# A minibinder for a DUF6314 protein, one variant at a time

The binder covered a largely β-stranded surface of a DUF6314 domain-containing protein from Rhodothermales. Tryptophans, valines and a methionine made up a hydrophobic patch there, bordered by charged residues and a strand with backbone available for pairing. All structures and binding outcomes described here were computed, and none was measured in an experiment.

Target sequence: MSAADVLARLAAARSADVEVWAGDGWHGSGTGAVRVERDGDGLVLSEAGVWGPDGSRPMRWRAASRWRLDGEALAVEHVRQGVPAAAVLDADGAHWAARAPHACGADWYSVGLTIEADAVVVTWTARGPNKDDRITTRYV

Starting binder, 66 residues: MIKEITLEEFFEHLEELREKVEEAEDDENVLLYMYPSMIMVVVNGKYYYYLYKEDGKYYFKVEIRN

This is the structural model for those sequences.
Amino acid sequence: MSAADVLARLAAARSADVEVWAGDGWHGSGTGAVRVERDGDGLVLSEAGVWGPDGSRPMRWRAASRWRLDGEALAVEHVRQGVPAAAVLDADGAHWAARAPHACGADWYSVGLTIEADAVVVTWTARGPNKDDRITTRYV
Amino acid sequence: MIKEITLEEFFEHLEELREKVEEAEDDENVLLYMYPSMIMVVVNGKYYYYLYKEDGKYYFKVEIRN
Repeated sequence: MSAADVLARLAAARSADVEVWAGDGWHGSGTGAVRVERDGDGLVLSEAGVWGPDGSRPMRWRAASRWRLDGEALAVEHVRQGVPAAAVLDADGAHWAARAPHACGADWYSVGLTIEADAVVVTWTARGPNKDDRITTRYV
Repeated sequence: MIKEITLEEFFEHLEELREKVEEAEDDENVLLYMYPSMIMVVVNGKYYYYLYKEDGKYYFKVEIRN
């Protein structure tokens, strides 16, 4: 599956299931609607829905990411609020992985993508000596 | 303002932010960004609240933007 095929799958997404796993042992989940807009030769995915920690009432949430082709690779970034989450992903079978994780102090930030039959699964991670956190979004 | 907090305080602040989100009149007033180590809530386009981890510690940060 080419990078363009992955963008076509993302462009067809209409919903997202989000999970947050913190290394401290807490978990939160939510669902949302996805709005896809063209942005030049790429896409902006905007997500809005409800999310909350296990056992808590959910709260409204939003997220956004920008996706574009970079040759045979995929470039991705978060669109809002300055979190350093830009990466270039290369294919490895059904998995797409960042060429280089981003270092911040002793921690490493990365993103990966897995193609499933009915979904695209994107996982953002932060790992370090005292950190093992991830957000997984399943786009359908 | 930035304040180091405990994990218990982290969830206390998150619940306070949930209440602010519930009180907001429209979706443009509240944004929850769930990056791997940060939750950010924006209220009325002006009050920016951050809950995040850095170097194994939790922090609560408040900014007021005009």

The binder's first helix lay across target W26, P53, R57, M59 and R60. Its second strand paired with the target backbone at R62 and placed side chains against target W51 and W61, while the following loop reached target W124 to A126. Each variant was made from, and compared with, the best design up to that point, called the parent. All mutations were in the binder.

1. L7F+P36S was computed to be unfavorable. Binder L7, in the first helix, had only grazed target D24 and W26, whereas loop residue P36 had rested against target W124, T125 and A126. The variant could not be placed reliably on the target. Serine lacks proline's nonpolar ring and rigidity, a plausible cost, but L7F may also have contributed. The starting design remained the parent.

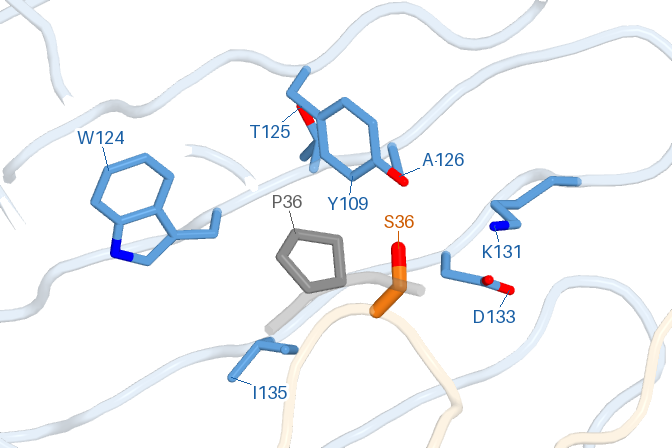
Binder P36S near target W124, T125 and A126, with the old side chain in gray, the new one in orange and target residues in blue. Here and below, any dashes link polar atoms that lie close in one sampled model; the text follows the consensus of the predictions, so the two can differ.

2. V21I, in the first helix, was computed to be favorable and was carried forward. Like valine, isoleucine packed against target M59 and R60 and made a backbone hydrogen bond with R60. Binder L14 also gained contact with target W51. The extra carbon may have filled the space beside the methionine more snugly.

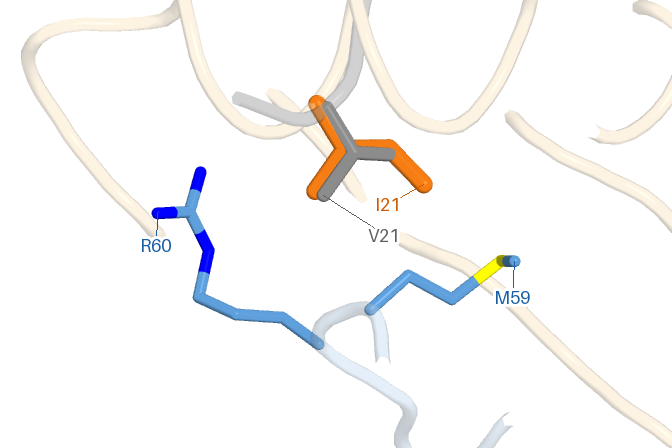
Binder V21I beside target M59 and R60.

3. The computed effect of F10K+D27P+M34L was unfavorable, so the parent stood. Binder K10 kept the helix's contact with target W26 and added a salt bridge to target D24. In the loop, binder P27 still touched target R60 but gave up the aspartate's salt bridge to it and a backbone hydrogen bond with target R62. On the second strand, binder L34 retained target W51 and W61 and added V20. Binder F11 and L14 lost contact with target P53 and W51, respectively, suggesting a less well seated helix, though no single mutation could be blamed.

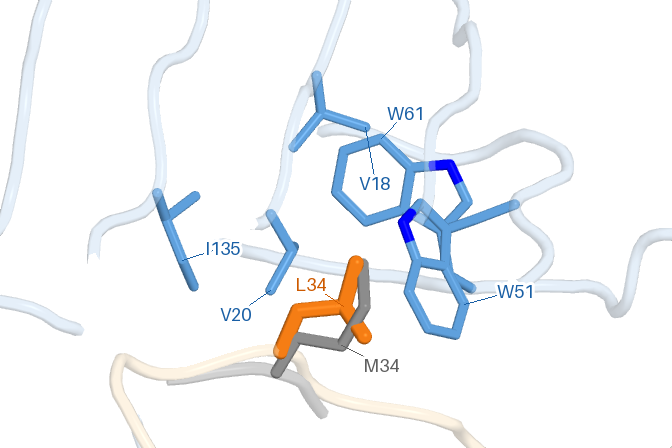
Binder M34L among target V18, V20, W51 and W61.

4. R18D was computed to be strongly unfavorable and was dropped. Binder R18, in the first helix, had lain against target R57 and M59 despite sharing R57's positive charge. Aspartate might seem a better partner, yet the variant had no dependable binding pose. The long arginine side chain probably supplied packing that aspartate could not, and aspartate also tends to destabilize helices.

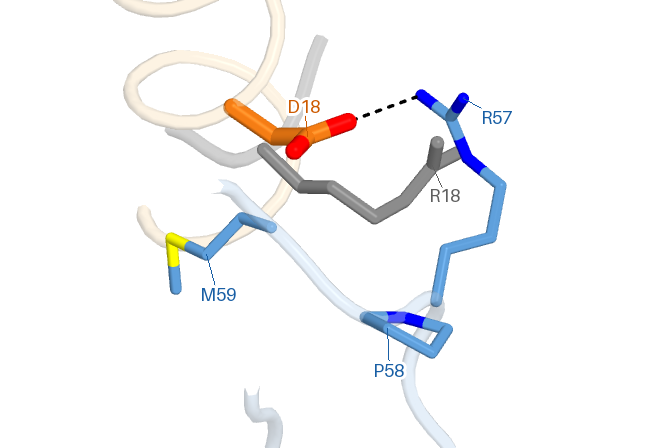
Binder R18D near target R57, P58 and M59.

5. On its own, D27P was computed to be favorable, giving a new parent. The binder loop again kept its packing against target R60 while losing the salt bridge to it and the backbone hydrogen bond with target R62. Binder E28 now formed a salt bridge with target R62, and binder Y33 and Y35 gained contacts with target R62 and R80, respectively, although contacts with target Y109 and V83 were lost. Proline may have stiffened the approach to the second strand.

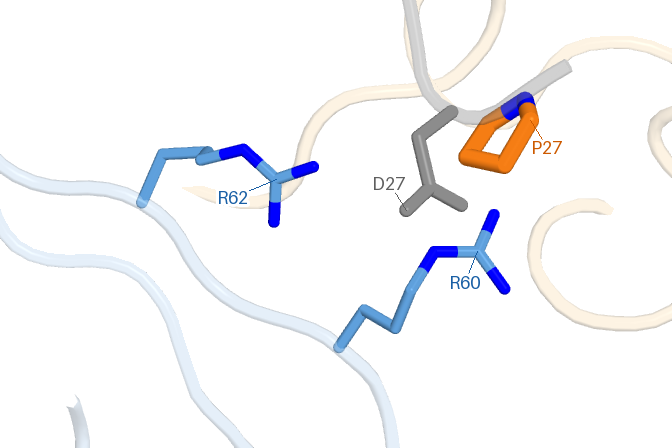
Binder D27P beside target R60 and R62.

6. For I21W+E22D+R65S, the computed outcome was strongly unfavorable, and nothing was kept. In the parent, binder I21 had sat against target M59 and R60, binder E22 had formed a salt bridge with target R57, and binder R65, on the last strand, had no consistent partner. No trustworthy pose emerged. Tryptophan may have been too bulky, or aspartate too short, but these effects were not separated.

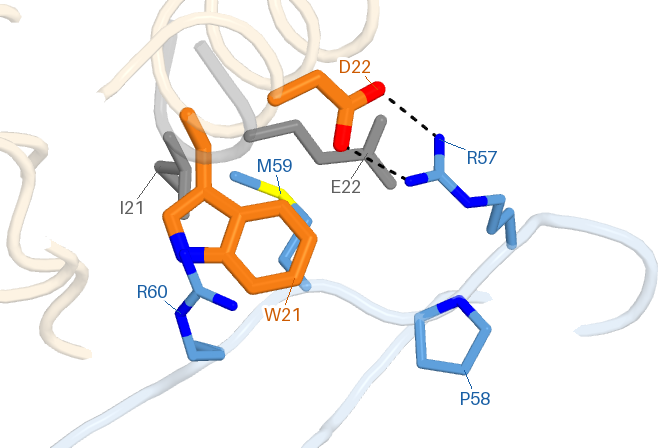
Binder I21W and E22D alongside target R57, P58, M59 and R60.

7. M34F was computed to be highly unfavorable, leaving the parent in place. Binder M34 had nestled among target V18, W51 and W61. With phenylalanine, the binder shifted and this residue met target A85 instead. The hydrophobic pocket apparently accommodated a flexible chain more readily than a broad, rigid ring.

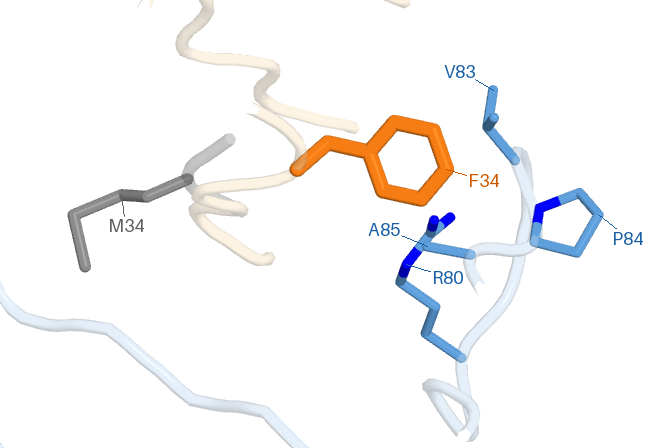
Binder M34F near target R80, V83, P84 and A85, with the old binder laid onto the new pose.

8. V30S+L31A was computed to be strongly favorable, and both mutations joined the parent. Binder V30, in the loop, had hardly reached target R60, but serine there made a backbone hydrogen bond with it. On the second strand, binder A31 touched target R60 as well as the leucine's old partner, R62. Binder L32 gained backbone pairing with target R60 and packing against target W51. Smaller side chains may have let the strands close together, outweighing lost salt bridges to target R57 and R62, although neither mutation was tested alone.

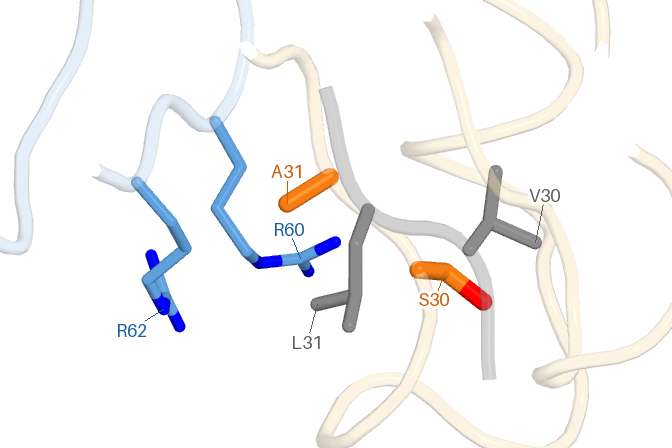
Binder V30S and L31A next to target R60 and R62.

9. Together, I21V+I39V+K53N were computed to be unfavorable and were set aside. Binder V21 kept the isoleucine's partners but reversed an earlier favorable mutation. Shortening binder I39, on the third strand, removed its contact with target W51. On the fourth strand, binder N53 preserved a backbone hydrogen bond with target K131, but being neutral it lost the lysine's salt bridges to target D24 and D133. Any of these changes could have mattered.

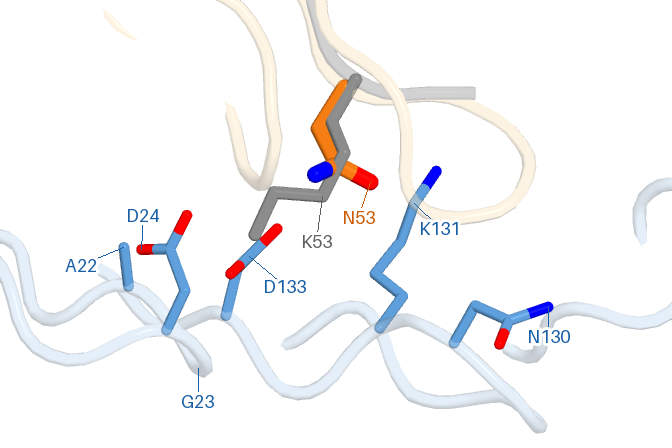
Binder K53N near target D24, K131 and D133.

10. F10K+L32V+M34L was computed to be favorable and became the parent. Binder K10 lay against target W26 as phenylalanine had, and binder L34 kept the methionine's contacts with target V18, V20, W51 and W61. Binder V32 no longer reached target W51 but held its strand pairing and its packing against target M59 and W61. Elsewhere, binder E22 regained its salt bridge to target R57, while binder K53 lost those to target D24 and D133. Valine's preference for strands may have helped, since F10K and M34L had also appeared in unfavorable variant 3, but the different parent left the credit uncertain.

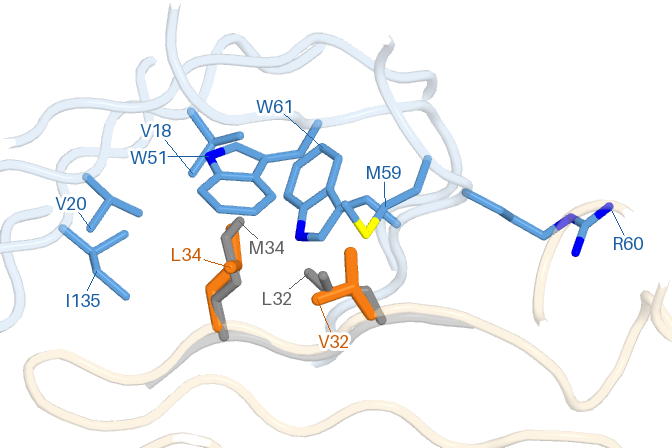
Binder L32V and M34L against target V18, V20, W51, M59 and W61.

11. An unfavorable result was computed for L7F+A31I+R65K, which was not retained. Binder F7 added target W26 to the leucine's contact with D24, and binder I31 touched target R60, W61 and R62 just as alanine had. Binder K65 lost the hydrogen bond that arginine had made with target Q81 in the parent. That loss, or crowding at binder position 31, may have outweighed the added packing.

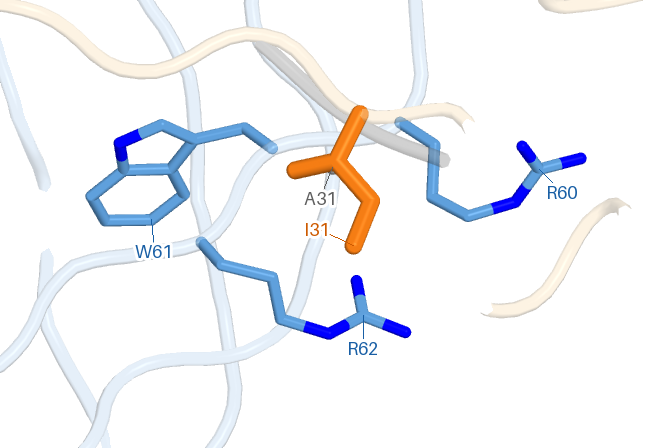
Binder A31I beside target R60, W61 and R62.

12. S30Y+Y48T was computed to be very unfavorable and was discarded. Binder S30 had made a backbone hydrogen bond with target R60, while binder Y48, on the fourth strand, had no stable target contact. The variant's position on the target was uncertain. A large ring could have obstructed the loop, or removing one from the fourth strand could have disturbed the binder's own fold.

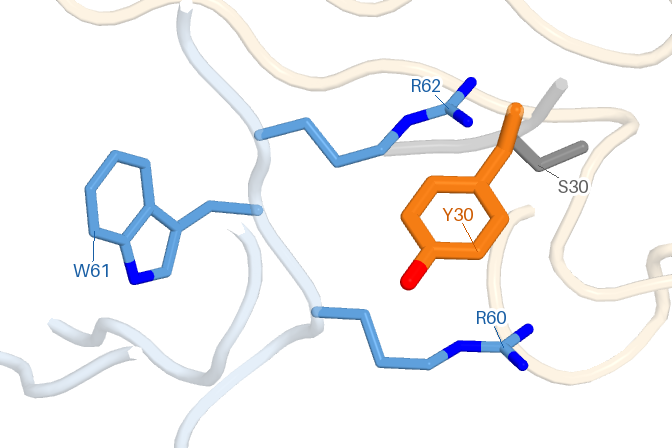
Binder S30Y near target R60, W61 and R62.

13. With L14F+R65D, the computed change was unfavorable, and the parent stayed. In the helix, binder F14 kept target W51, P53 and M59 and also reached W26. However, binder F11 and R18 lost contact with target P53 and P58, respectively, and binder D65 lacked the arginine's hydrogen bond to target Q81. The larger ring may have gained its contact at its neighbors' expense, though its effect was not isolated.

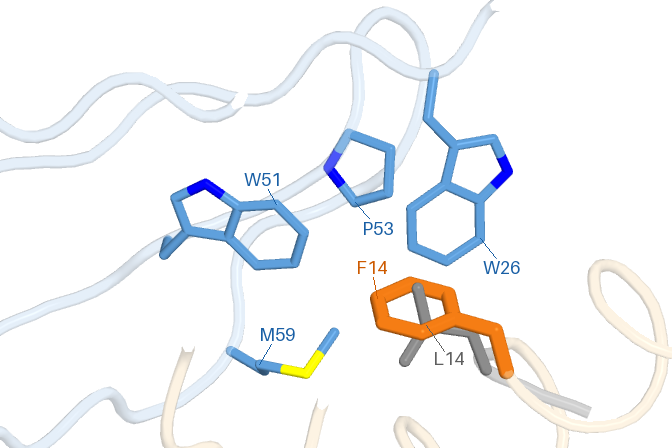
Binder L14F among target W26, W51, P53 and M59.

14. L14F+V32P+L34F was computed to be strongly unfavorable and went no further. The replaced residues had all rested on the target's hydrophobic patch, and no reliable pose was found without them. Proline lacks the amide hydrogen used in strand pairing, so it probably disrupted the bonding of binder position 32 to target R60 and R62. Phenylalanine at binder position 34 had also fared badly alone.

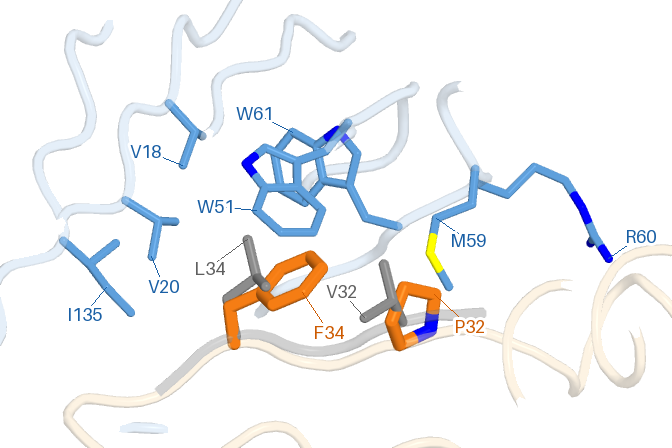
Binder V32P and L34F near target V18, V20, W51, M59, R60 and W61.

15. Y48F was computed to be about neutral, and the parent kept its tyrosine. Neither residue made a lasting contact with the target from the binder's fourth strand, so the hydroxyl group appeared to matter little.

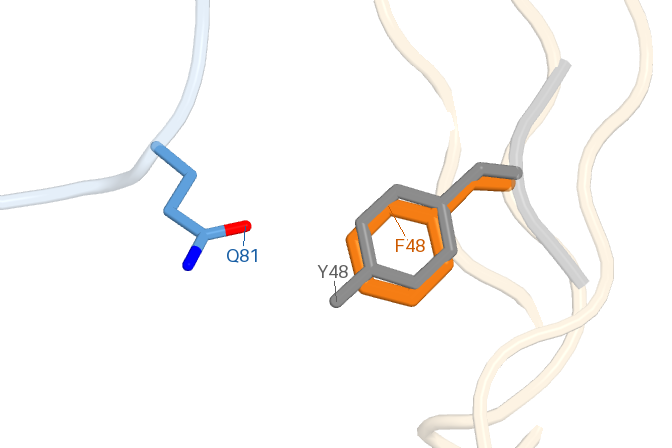
Binder Y48F shown with target Q81.

16. The computed result for L34Y+R65Y was highly unfavorable, so neither was adopted. Binder Y34 kept target V18, V20, W51 and W61 and added I135, while binder Y65 lost the hydrogen bond to target Q81. Binder P36 also lost contact with target T125, and binder K53 its backbone hydrogen bond with target K131. A bulky ring with a polar tip may have suited the pocket poorly, although R65Y could have shared the blame.

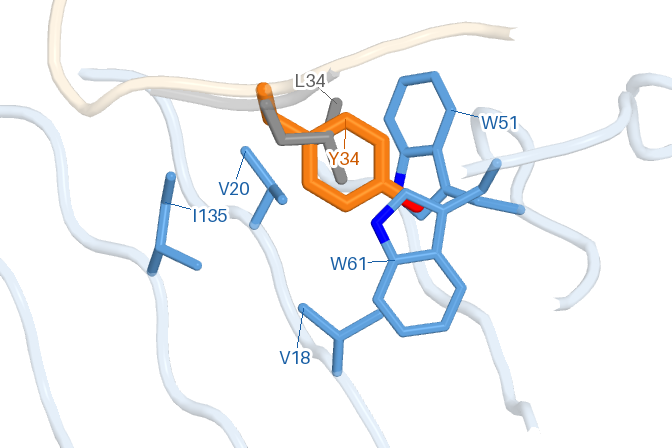
Binder L34Y among target V18, V20, W51, W61 and I135.

17. I21Q+L34M was computed to be strongly unfavorable, and the parent was unchanged. Binder Q21 kept contact with target M59 and the backbone hydrogen bond with R60, but traded packing against R60 for a further hydrogen bond to its backbone. Binder M34 touched the same pocket residues as leucine. Methionine had served in earlier parents, making the polar glutamine the likelier cause, but the contacts did not explain so large an effect.

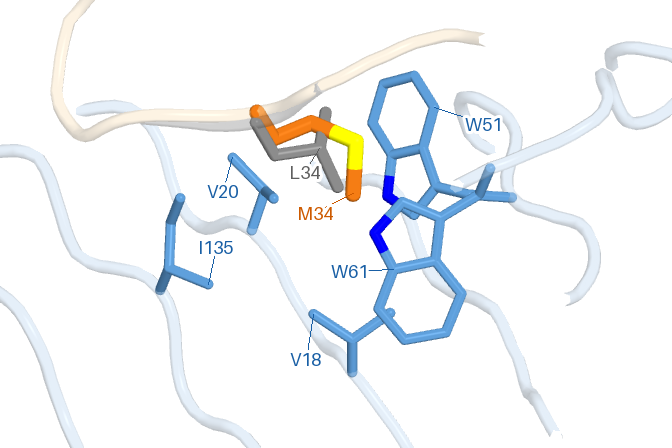
Binder L34M beside target V18, V20, W51 and W61.

The best design was variant 10, which carried F10K+V21I+D27P+V30S+L31A+L32V+M34L relative to the start. It was computed to be far more favorable than the starting binder, with a confidently predicted interface.

Final sequence: MIKEITLEEKFEHLEELREKIEEAEDPENSAVYLYPSMIMVVVNGKYYYYLYKEDGKYYFKVEIRN

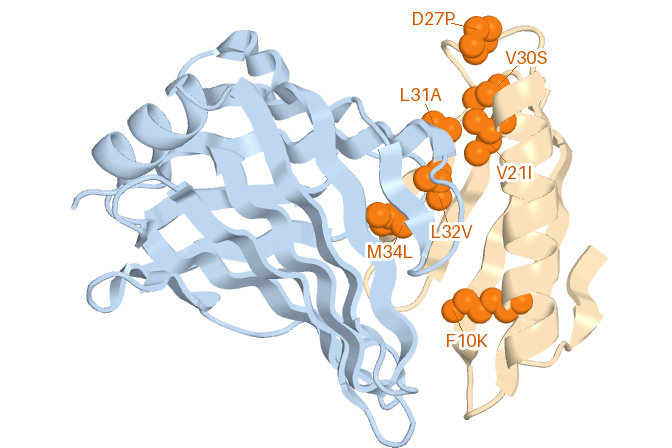
The whole final complex, with the target in pale blue, the binder in pale orange and side chains that differ from the start as orange spheres.

The predictions favored a binder whose second strand paired closely with target R60 to R62. That went with proline at binder position 27, small residues at 30 and 31, and a strand-forming residue such as valine at 32. Binder position 34 did best with leucine or methionine in the pocket of target V18, V20, W51 and W61. Along the binder helix, the favored design had leucine at 14, a long arginine at 18 and isoleucine at 21, all against target M59. It also kept binder P36 against target W124 to A126 and binder R65 bonded to target Q81, though neither was varied alone.

The predictions argued most directly against aspartate at binder position 18 and phenylalanine at 34. Combined mutations also cautioned against tyrosine at 34, proline at 32, bulk at 30 or 31, and a very large or polar residue at 21. Overall, they appeared to favor close backbone pairing and well-fitted nonpolar side chains over added bulk or simple charge matching.